Substitutions in a minibinder against a MobA/VirD2-like nuclease domain

The target is a MobA/VirD2-like nuclease domain-containing protein from Pseudomonadota.

Target sequence: MIIIASQRGGAAKLAAHLLNDRDNDHVELHEVSGFLSDTLDGALQEARAQSMGTRCDQYLFSVSLNPPETEKVDISVFEQAISRIEERMHLQDQPRVIVFHEKEGRRHAHCVWSRIDTKAMKAVNLPV

Starting binder, 64 residues: GKITYIYKFRARVNPNGEPILTFIKRLAVLASAASASADDDDDDDDLDDEIEEVEEEMLEEEED

Predicted structure:
């Protein structure tokens, strides 16, 4: 499973991209956690708004999880991989969203964390 | 110019069904250095396009 991740902004563009993938048979919003909103766009806009109280321009950590075509990956394996990334990047206390994309029986996952620590009103510094 | 970072990992499932995460690399991505006025755009569009291009290249490295 190959995992590509970026520190980024662009909440509206990212939300639209995650929900409007023309190459997918099915798109599922699996989880919205730690946000007041329960929609993808609302959650990412919340992170953007919180970032305006900080100096952080790249207020999201956006991850794609891409299994090889020869493997069917259960939702639980995606959730465990997301948990490993979350721990590795020091994001365990941060709000997140999880979206699944399916095409021809193959599943890819996307997870987006807010990088804004609203208790400290500063960005979470991501390790190498 | 603004800088951001892109990460590549691999996860392999061991026989017990547990994913093992391996860090592969991190790259720095720069917003256009020739366009300093683009830094004050309210949407980071130029940087987003560069991020997406690098992400596609990193994923393509794993395909023949």
């Amino acid at each position: 499973m190959i995992i590509i991740a970026s520190q980024r902004g662009g909440a509206a563009k990212l939300a639209a991209h995650l929900l409007n993938d023309r190459d997918n048979d099915h798109v599922e919003l699996h989880e919205v956690s730690g946000f007041l909103s329960d929609t993808l766009d609302g959650a990412l806009q919340e992170a953007r708004a919180q970032s305006m109280g900080t100096r952080c321009d790249q207020y999201l950590f956006s991850v794609s999880l891409n299994p090889p075509e020869t493997e069917k990956v259960d939702i639980s394996v995606f959730e465990q991989a997301i948990s490993r990334i979350e721990e590795r990047m020091h994001l365990q206390d941060q709000p997140r969203v999880i979206v699944f994309h399916e095409k021809e029986g193959r599943r890819h996952a996307h997870c987006v964390w807010s990088r804004i620590d609203t208790k400290a009103m500063k960005a979470v510094n991501l390790p190498v | 110019g603004k800088i951001t970072y892109i990460y590549k990992f691999r996860a392999r499932v061991n026989p017990n069904g547990e994913p093992i995460l391996t860090f592969i690399k991190r790259l720095a991505v720069l917003a256009s250095a020739a366009s300093a006025s683009a830094d004050d755009d309210d949407d980071d569009d130029d940087l987003d396009d560069e991020i997406e291009e690098v992400e596609e290249e990193m994923l393509e490295e794993e395909e023949d």

All structures described here are computed models, and the binding outcomes are predictions drawn from them rather than measurements.

Applied to the starting binder, L21Y is predicted to be highly detrimental to binding. Leu21, in the binder's second strand, lies against Arg84, Ile85 and Arg88 on a target helix. With tyrosine here, the binder cannot be placed on the target with confidence, so the new contacts are unknown. A reasonable inference is that a rigid ring with a polar tip fits this site less well than the smaller, aliphatic leucine. Leu21 is retained.

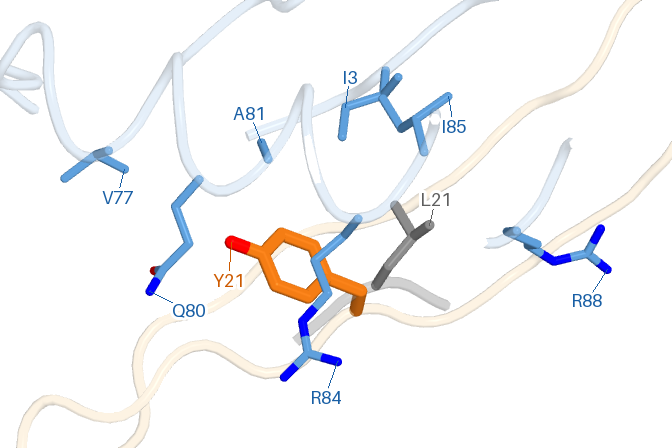
L21Y, with the old side chain in gray, the new one in orange and target residues, including Arg84, Ile85 and Arg88, in blue. Here and below, any dashes link polar atoms that lie close in one sampled model; some don't hold up in repeat predictions, and the text doesn't count them.

In the E62K mutant, recognition of the target is predicted to be essentially intact. Glu62, in the loop after the binder's helix, rests against target Ile2, whereas the lysine finds no lasting partner. Nearby, the binder's Leu59 picks up target Ile4 as Met58 lets it go. Neither the charge at position 62 nor its contact seems to matter much, and the substitution is not kept.

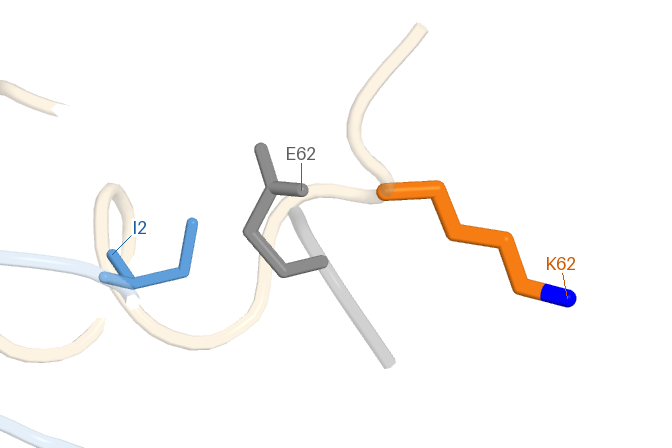
E62K, shown with target Ile2.

The E18Y/L21F/I51L mutant is predicted to bind less strongly than the starting design. In the second strand, Tyr18 lies against target Arg84, which the glutamate only brushed, and Phe21 keeps the leucine's partners while adding target Ile3. In the helix, residue 51 shifts from target Arg8 to Ser6. Elsewhere, the binder's Tyr5, Tyr7 and Met58 lose contact with target Gln7, Val128 and Ile4, respectively. A ring at position 21 may again be an awkward fit, but the three substitutions cannot be separated. None is kept.

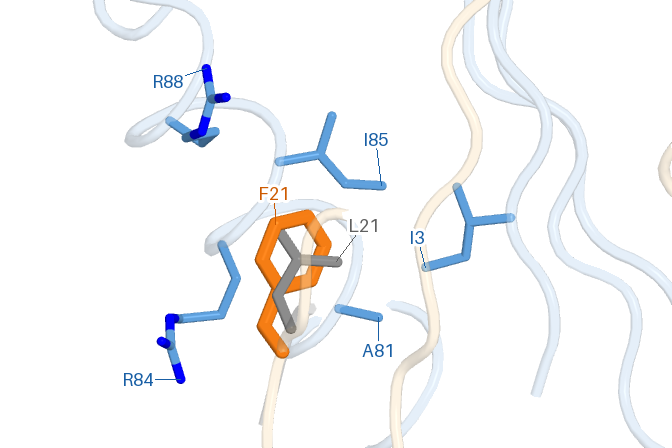
L21F, shown with target Ile3, Ala81, Arg84, Ile85 and Arg88.

The expected effect of D44Q on affinity is beneficial. Asp44, in the binder's helix, only grazes target Asp57 and Gln58, while the longer glutamine forms a hydrogen bond with Gln58. The gain plausibly comes from this bond and from removing a negative charge near Asp57, and it comes even though the binder's Tyr5 loses a packing contact with target Gln7. This mutant becomes the best design so far.

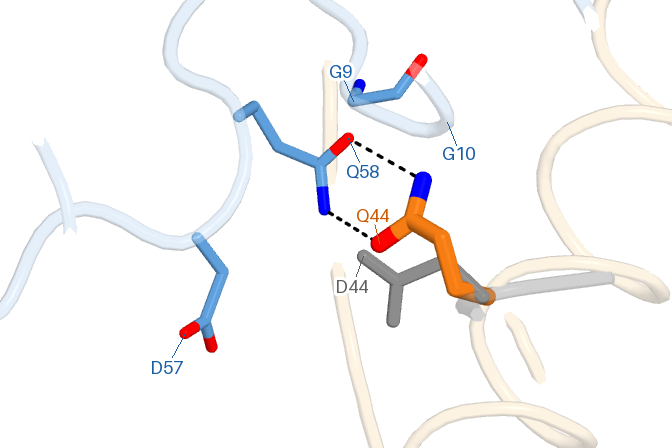
D44Q, shown with target Gly9, Gly10, Asp57 and Gln58.

F23E together with L47E is predicted to be a large loss for binding. Phe23, in the second strand, covers target Val128; the glutamate instead forms a salt bridge with target Arg88. In the helix, Glu47 gives up the leucine's faint contact with target Gln58. The first strand also loosens, as the binder's Thr4 and Tyr5 lose their hydrogen bonds to the backbone of target Gln7. An exposed salt bridge competes with water, and here it apparently cannot make up for what the two substitutions cost. Both are discarded.

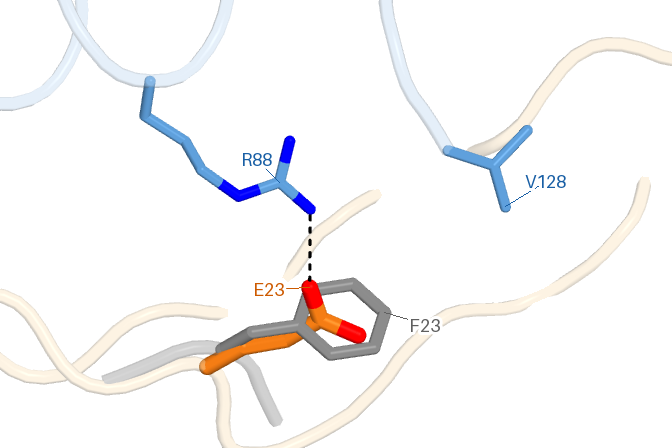
F23E, shown with target Arg88 and Val128.

Applied to the best design so far, I3F and I6M are together predicted to be beneficial for binding. Both lie in the binder's first strand, which pairs with the target's N-terminal strand through backbone hydrogen bonds. Phe3, like the isoleucine, makes only glancing contact with target Gln58. Met6 settles against target Ser6, where the isoleucine merely skimmed the strand. The binder's Ala11 and Leu59 gain contacts with target Met1 and Ile4, Glu55 moves its hydrogen bond from target Ser6 to Ser64, and Glu52 loses a salt bridge to target Arg8. The flexible methionine may let the partners seat more closely, although its share of the gain is not isolated. Both substitutions join D44Q.

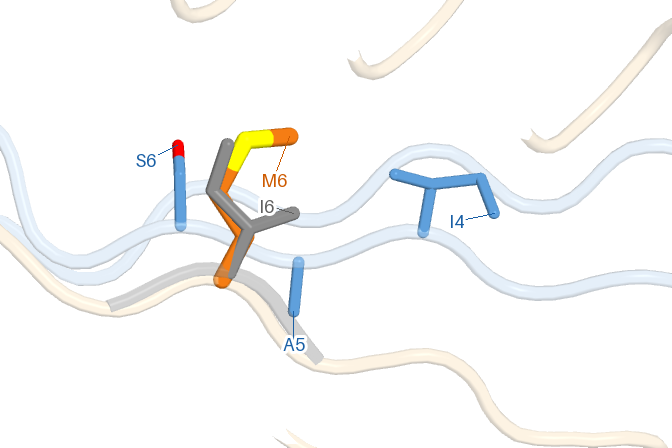
I6M, shown with target Ile4, Ala5 and Ser6.

In the A11V/E18D/D45G mutant, recognition of the target is predicted to be poorer. Val11, in the first strand, keeps the backbone hydrogen bond to target Met1, but leans against target Ile3 and Ala81 instead of Met1. The binder's Pro19 shifts from Ala81 toward Arg84, and Thr4 loses packing with target Gln7. Positions 18 and 45 remain marginal to the interface. The contacts do not clearly explain the decline, though glycine at 45 could destabilize the binder's helix. The mutant is set aside.

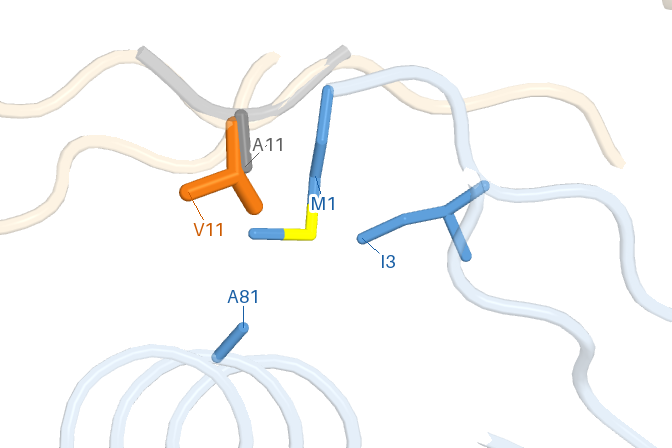
A11V, shown with target Met1, Ile3 and Ala81.

The K8R/F9Y/E18Q mutant is expected to bind much less strongly than the best design so far. Each new side chain adds an interaction: in the first strand, the arginine reaches target Ile2 as well as Ile4 and Tyr9 reaches target Arg88 as well as Ile3, while Gln18 forms a hydrogen bond with target Arg84. However, the binder's Tyr7 loses its contact with target Met89 and its hydrogen bond to the backbone of target Pro127. One possibility is that the hydroxyl of Tyr9 is poorly accommodated in nonpolar surroundings and disturbs the neighboring ring. None of the three is carried forward.

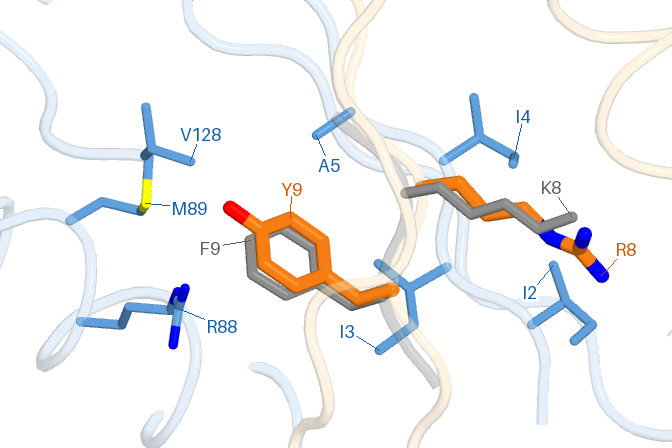
F9Y and K8R, shown with target Ile2, Ile3, Ile4, Ala5, Arg88, Met89 and Val128.

The expected effect of Y7V on affinity is strongly detrimental. Tyr7 extends from the binder's first strand to target Phe61, Met89 and Val128 and forms a hydrogen bond with the backbone of target Pro127. Valine preserves the strand pairing with target Ala5, but of those other partners it reaches only Val128, which the binder's Phe23 now leaves. Since this is a single substitution, it is good evidence that strand pairing alone is not enough and that the site needs a large side chain. Tyr7 stays.

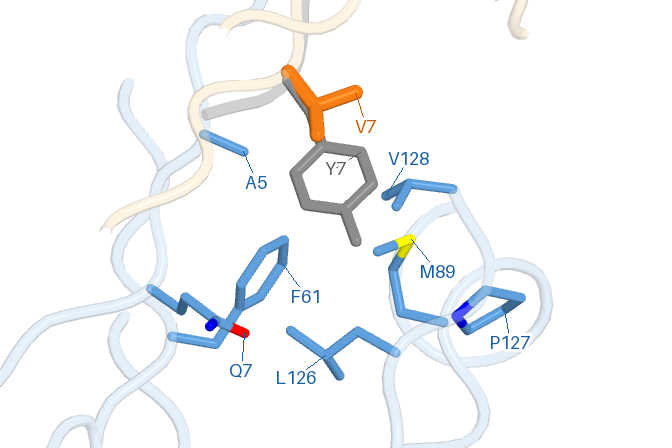
Y7V, shown with target Ala5, Phe61, Met89, Pro127 and Val128.

The combination M6F/Y7P/V13W is predicted to be a large loss for binding. All three positions are in the first strand, where Met6 meets target Ser6, Tyr7 pairs with target Ala5 and Val13 lies at the fringe near target Val77. The mutant yields no reliable model of the complex. Proline is the likeliest cause, because it removes the aromatic ring and has no backbone NH for strand pairing, but the two bulky substitutions may contribute. The best design so far is unchanged.

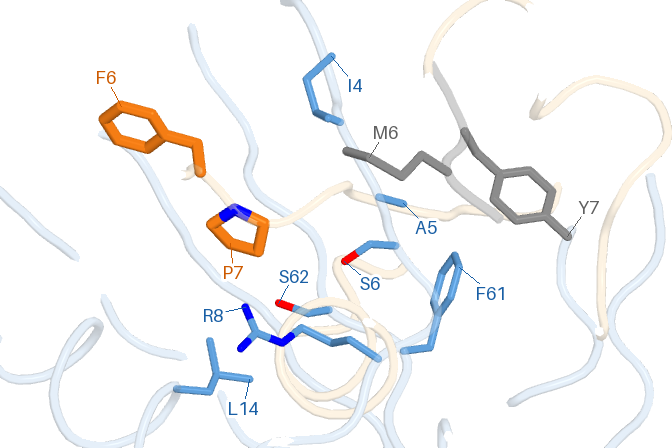
Y7P and M6F, laid onto the earlier design's pose, with target residues including Ile4, Ala5, Ser6 and Phe61.

Applied to the best design so far, the set Y7W/A11F/D46A is predicted to be beneficial for binding. Trp7 keeps the tyrosine's strand pairing, its contacts with target Phe61 and Met89 and its hydrogen bond to Pro127, and it trades Val128 for target Ala5, Gln7 and Leu126. Phe11 stays on target Met1 and extends to Gln80, Ala81 and Arg84, taking over surface from the binder's Pro19. Between them, the binder's Phe9 gains target Ile85. Position 46, in the helix, stays off the target. The larger rings probably fill the space beside the target strand more completely, though neither is tested alone. All three substitutions are carried forward.

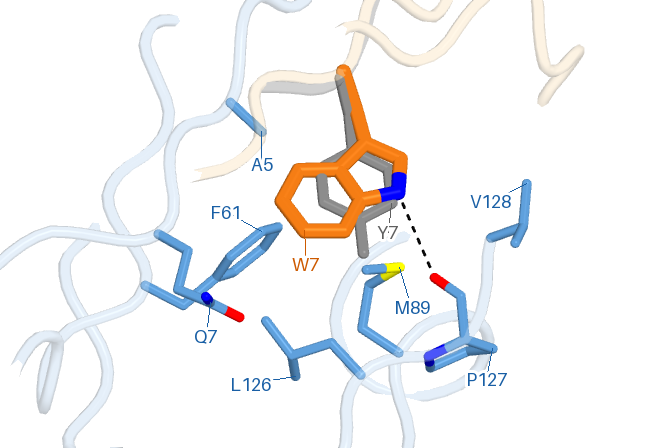
Y7W, shown with target Ala5, Gln7, Phe61, Met89, Leu126, Pro127 and Val128.

In the F9K/Q44N mutant, recognition of the target is predicted to be far poorer. Phe9 lies against target Ile3, Ile85 and Arg88, and Gln44 contacts target Gly9 and bonds to Gln58. No dependable binding arrangement emerges for the mutant. Lysine would bring a positive charge into a largely nonpolar site beside an arginine, and asparagine may be too short to reach Gln58. The former seems the more serious problem, but this is an inference. Neither is kept.

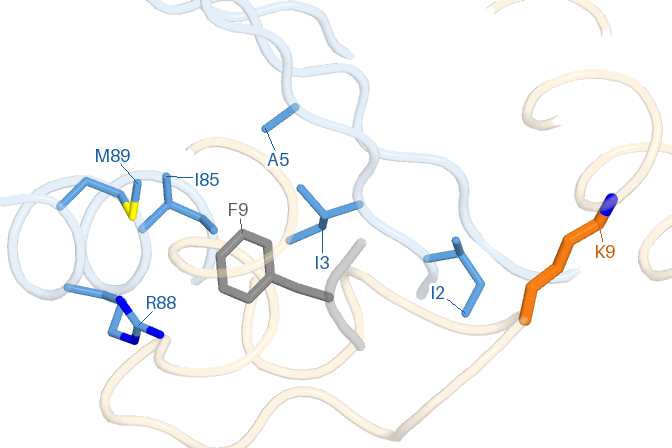
F9K, laid onto the earlier design's pose, with target residues including Ile3, Ile85, Arg88 and Met89.

The K8L/P19L/S32P mutant is predicted to bind much less strongly. The long side chain of the binder's Lys8 lies across target Ile2 and Ile4, whereas leucine makes only slight contact with that strand. Its neighbors suffer too, as Phe9 loses target Ile85 and Arg10 loses target Ile2. In the second strand, Leu19 keeps the proline's contact with target Arg84 and adds Gln80 and a backbone hydrogen bond to Arg84. Pro32 sits in a loop off the interface, where it could affect the binder's fold. The contacts point toward K8L without establishing it, and the mutant is dropped.

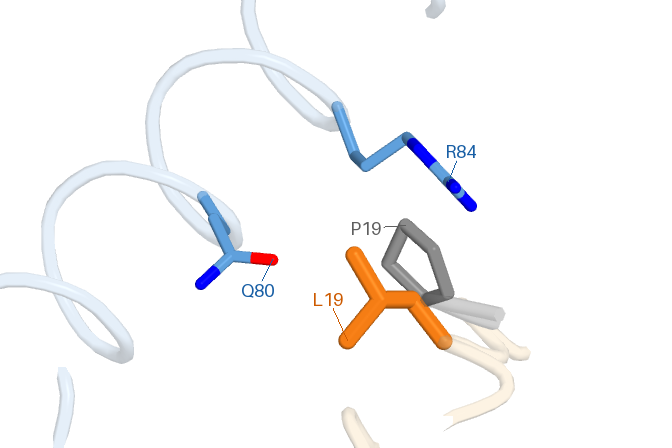
P19L, shown with target Gln80 and Arg84.

For D39P/E52D/E63D, no appreciable effect on affinity is expected. Loop position 39 has no lasting partner before or after. In the helix, Asp52 maintains the salt bridge to target Arg8 that Glu52 makes in the best design so far, while Asp63 in the tail largely withdraws from target Ile2. The binder's Asp48 loses its hold on target Arg8 and its packing with Lys13, and Ile51 moves against Arg8. This acidic face seems able to rearrange at little cost. The substitutions are not adopted.

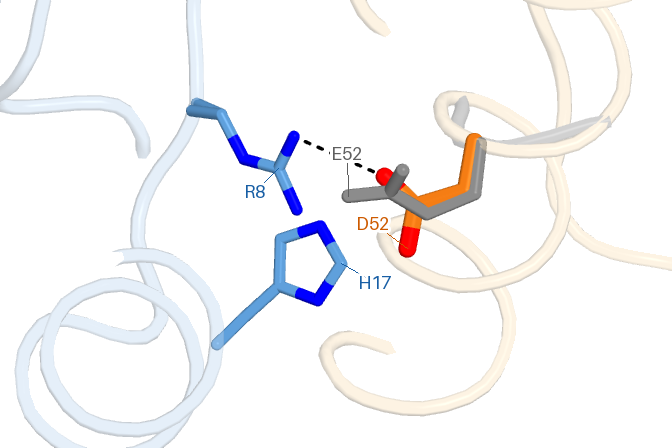
E52D, shown with target Arg8 and His17.

The combination M6A/I20V/E53K is predicted to be binding-neutral. Ala6 still meets target Ser6, and the binder's Trp7 now does too. Val20 in the second strand only brushes target Arg84, and position 53 in the helix remains out of contact. Small shifts go both ways, with Phe11 gaining target Ile3 and Glu55 losing its bond to target Ser64. The methionine's length therefore seems dispensable in this background, which cautions against crediting it with the earlier gain. The best design so far stands.

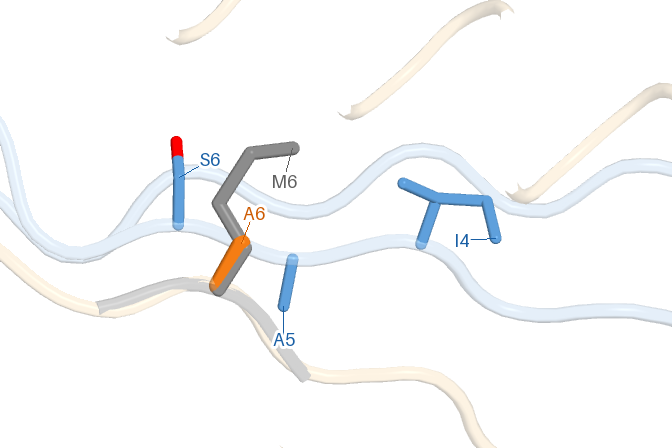
M6A, shown with target Ile4, Ala5 and Ser6.

Applied on its own, P19L is predicted to be neutral for binding. As before, leucine adds a contact with target Gln80 and a backbone hydrogen bond to Arg84, yet these bring no evident advantage. The result suggests that the large loss in K8L/P19L/S32P owes more to K8L, S32P or the combination than to Leu19 itself. Pro19 is retained.

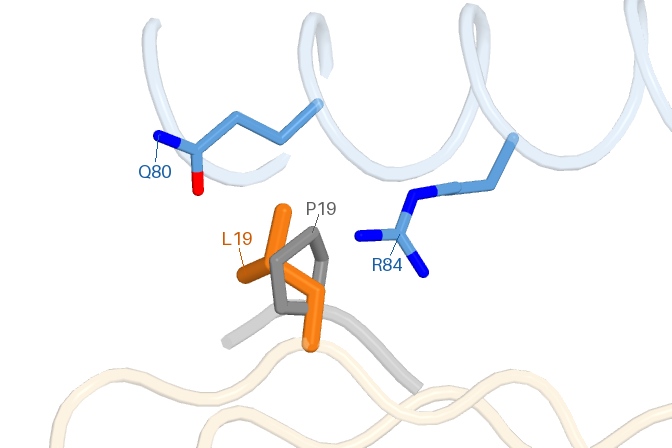
P19L as a single substitution, shown with target Gln80 and Arg84.

The best design overall carries I3F, I6M, Y7W, A11F, D44Q and D46A. It has a confidently modeled interface and is predicted to bind far better than the starting design.

Final sequence: GKFTYMWKFRFRVNPNGEPILTFIKRLAVLASAASASADDDDDQDALDDEIEEVEEEMLEEEED

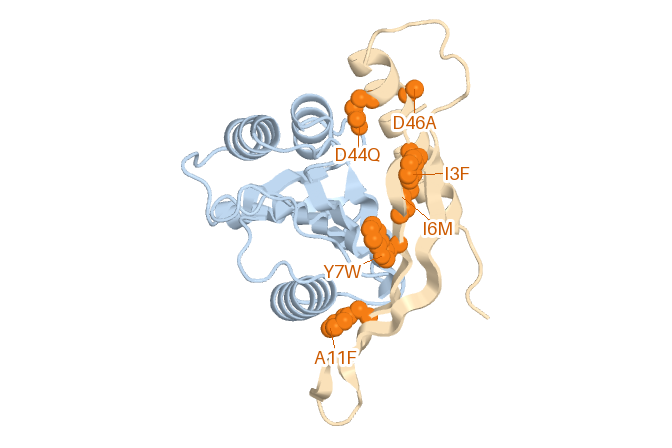
The final complex, with the target in pale blue, the binder in pale orange and the side chains that differ from the start as orange spheres.

For this target, the predictions favor a binder strand that pairs with the backbone at target Met1, Ile3, Ala5 and Gln7 and presents large rings at alternating positions. Binder position 7 needs tyrosine or tryptophan to reach target Phe61, Met89 and the Pro127 backbone. Phenylalanine suits position 9, against target Ile3, Ile85 and Arg88, and appears to suit position 11, against Gln80, Ala81 and Arg84. On the strand's other face, the best models keep Lys8 across target Ile2 and Ile4. The second strand does best with leucine at 21 and phenylalanine at 23, the latter covering target Val128. On the helix, the predictions favor glutamine at 44, bonded to target Gln58, and the acidic residues facing target Arg8 and Lys13 tolerate some rearrangement. Positions 6, 19 and 62 also allow some variation.

The clearest choices to avoid are valine at 7 and tyrosine at 21, each predicted to be very costly alone. Evidence from combined substitutions also argues against proline in the pairing strand, a hydroxyl or charge at 9, leucine at 8, phenylalanine at 21 and a charge at 23. New contacts at the edge of the interface are not predicted to compensate for disturbing its aromatic center.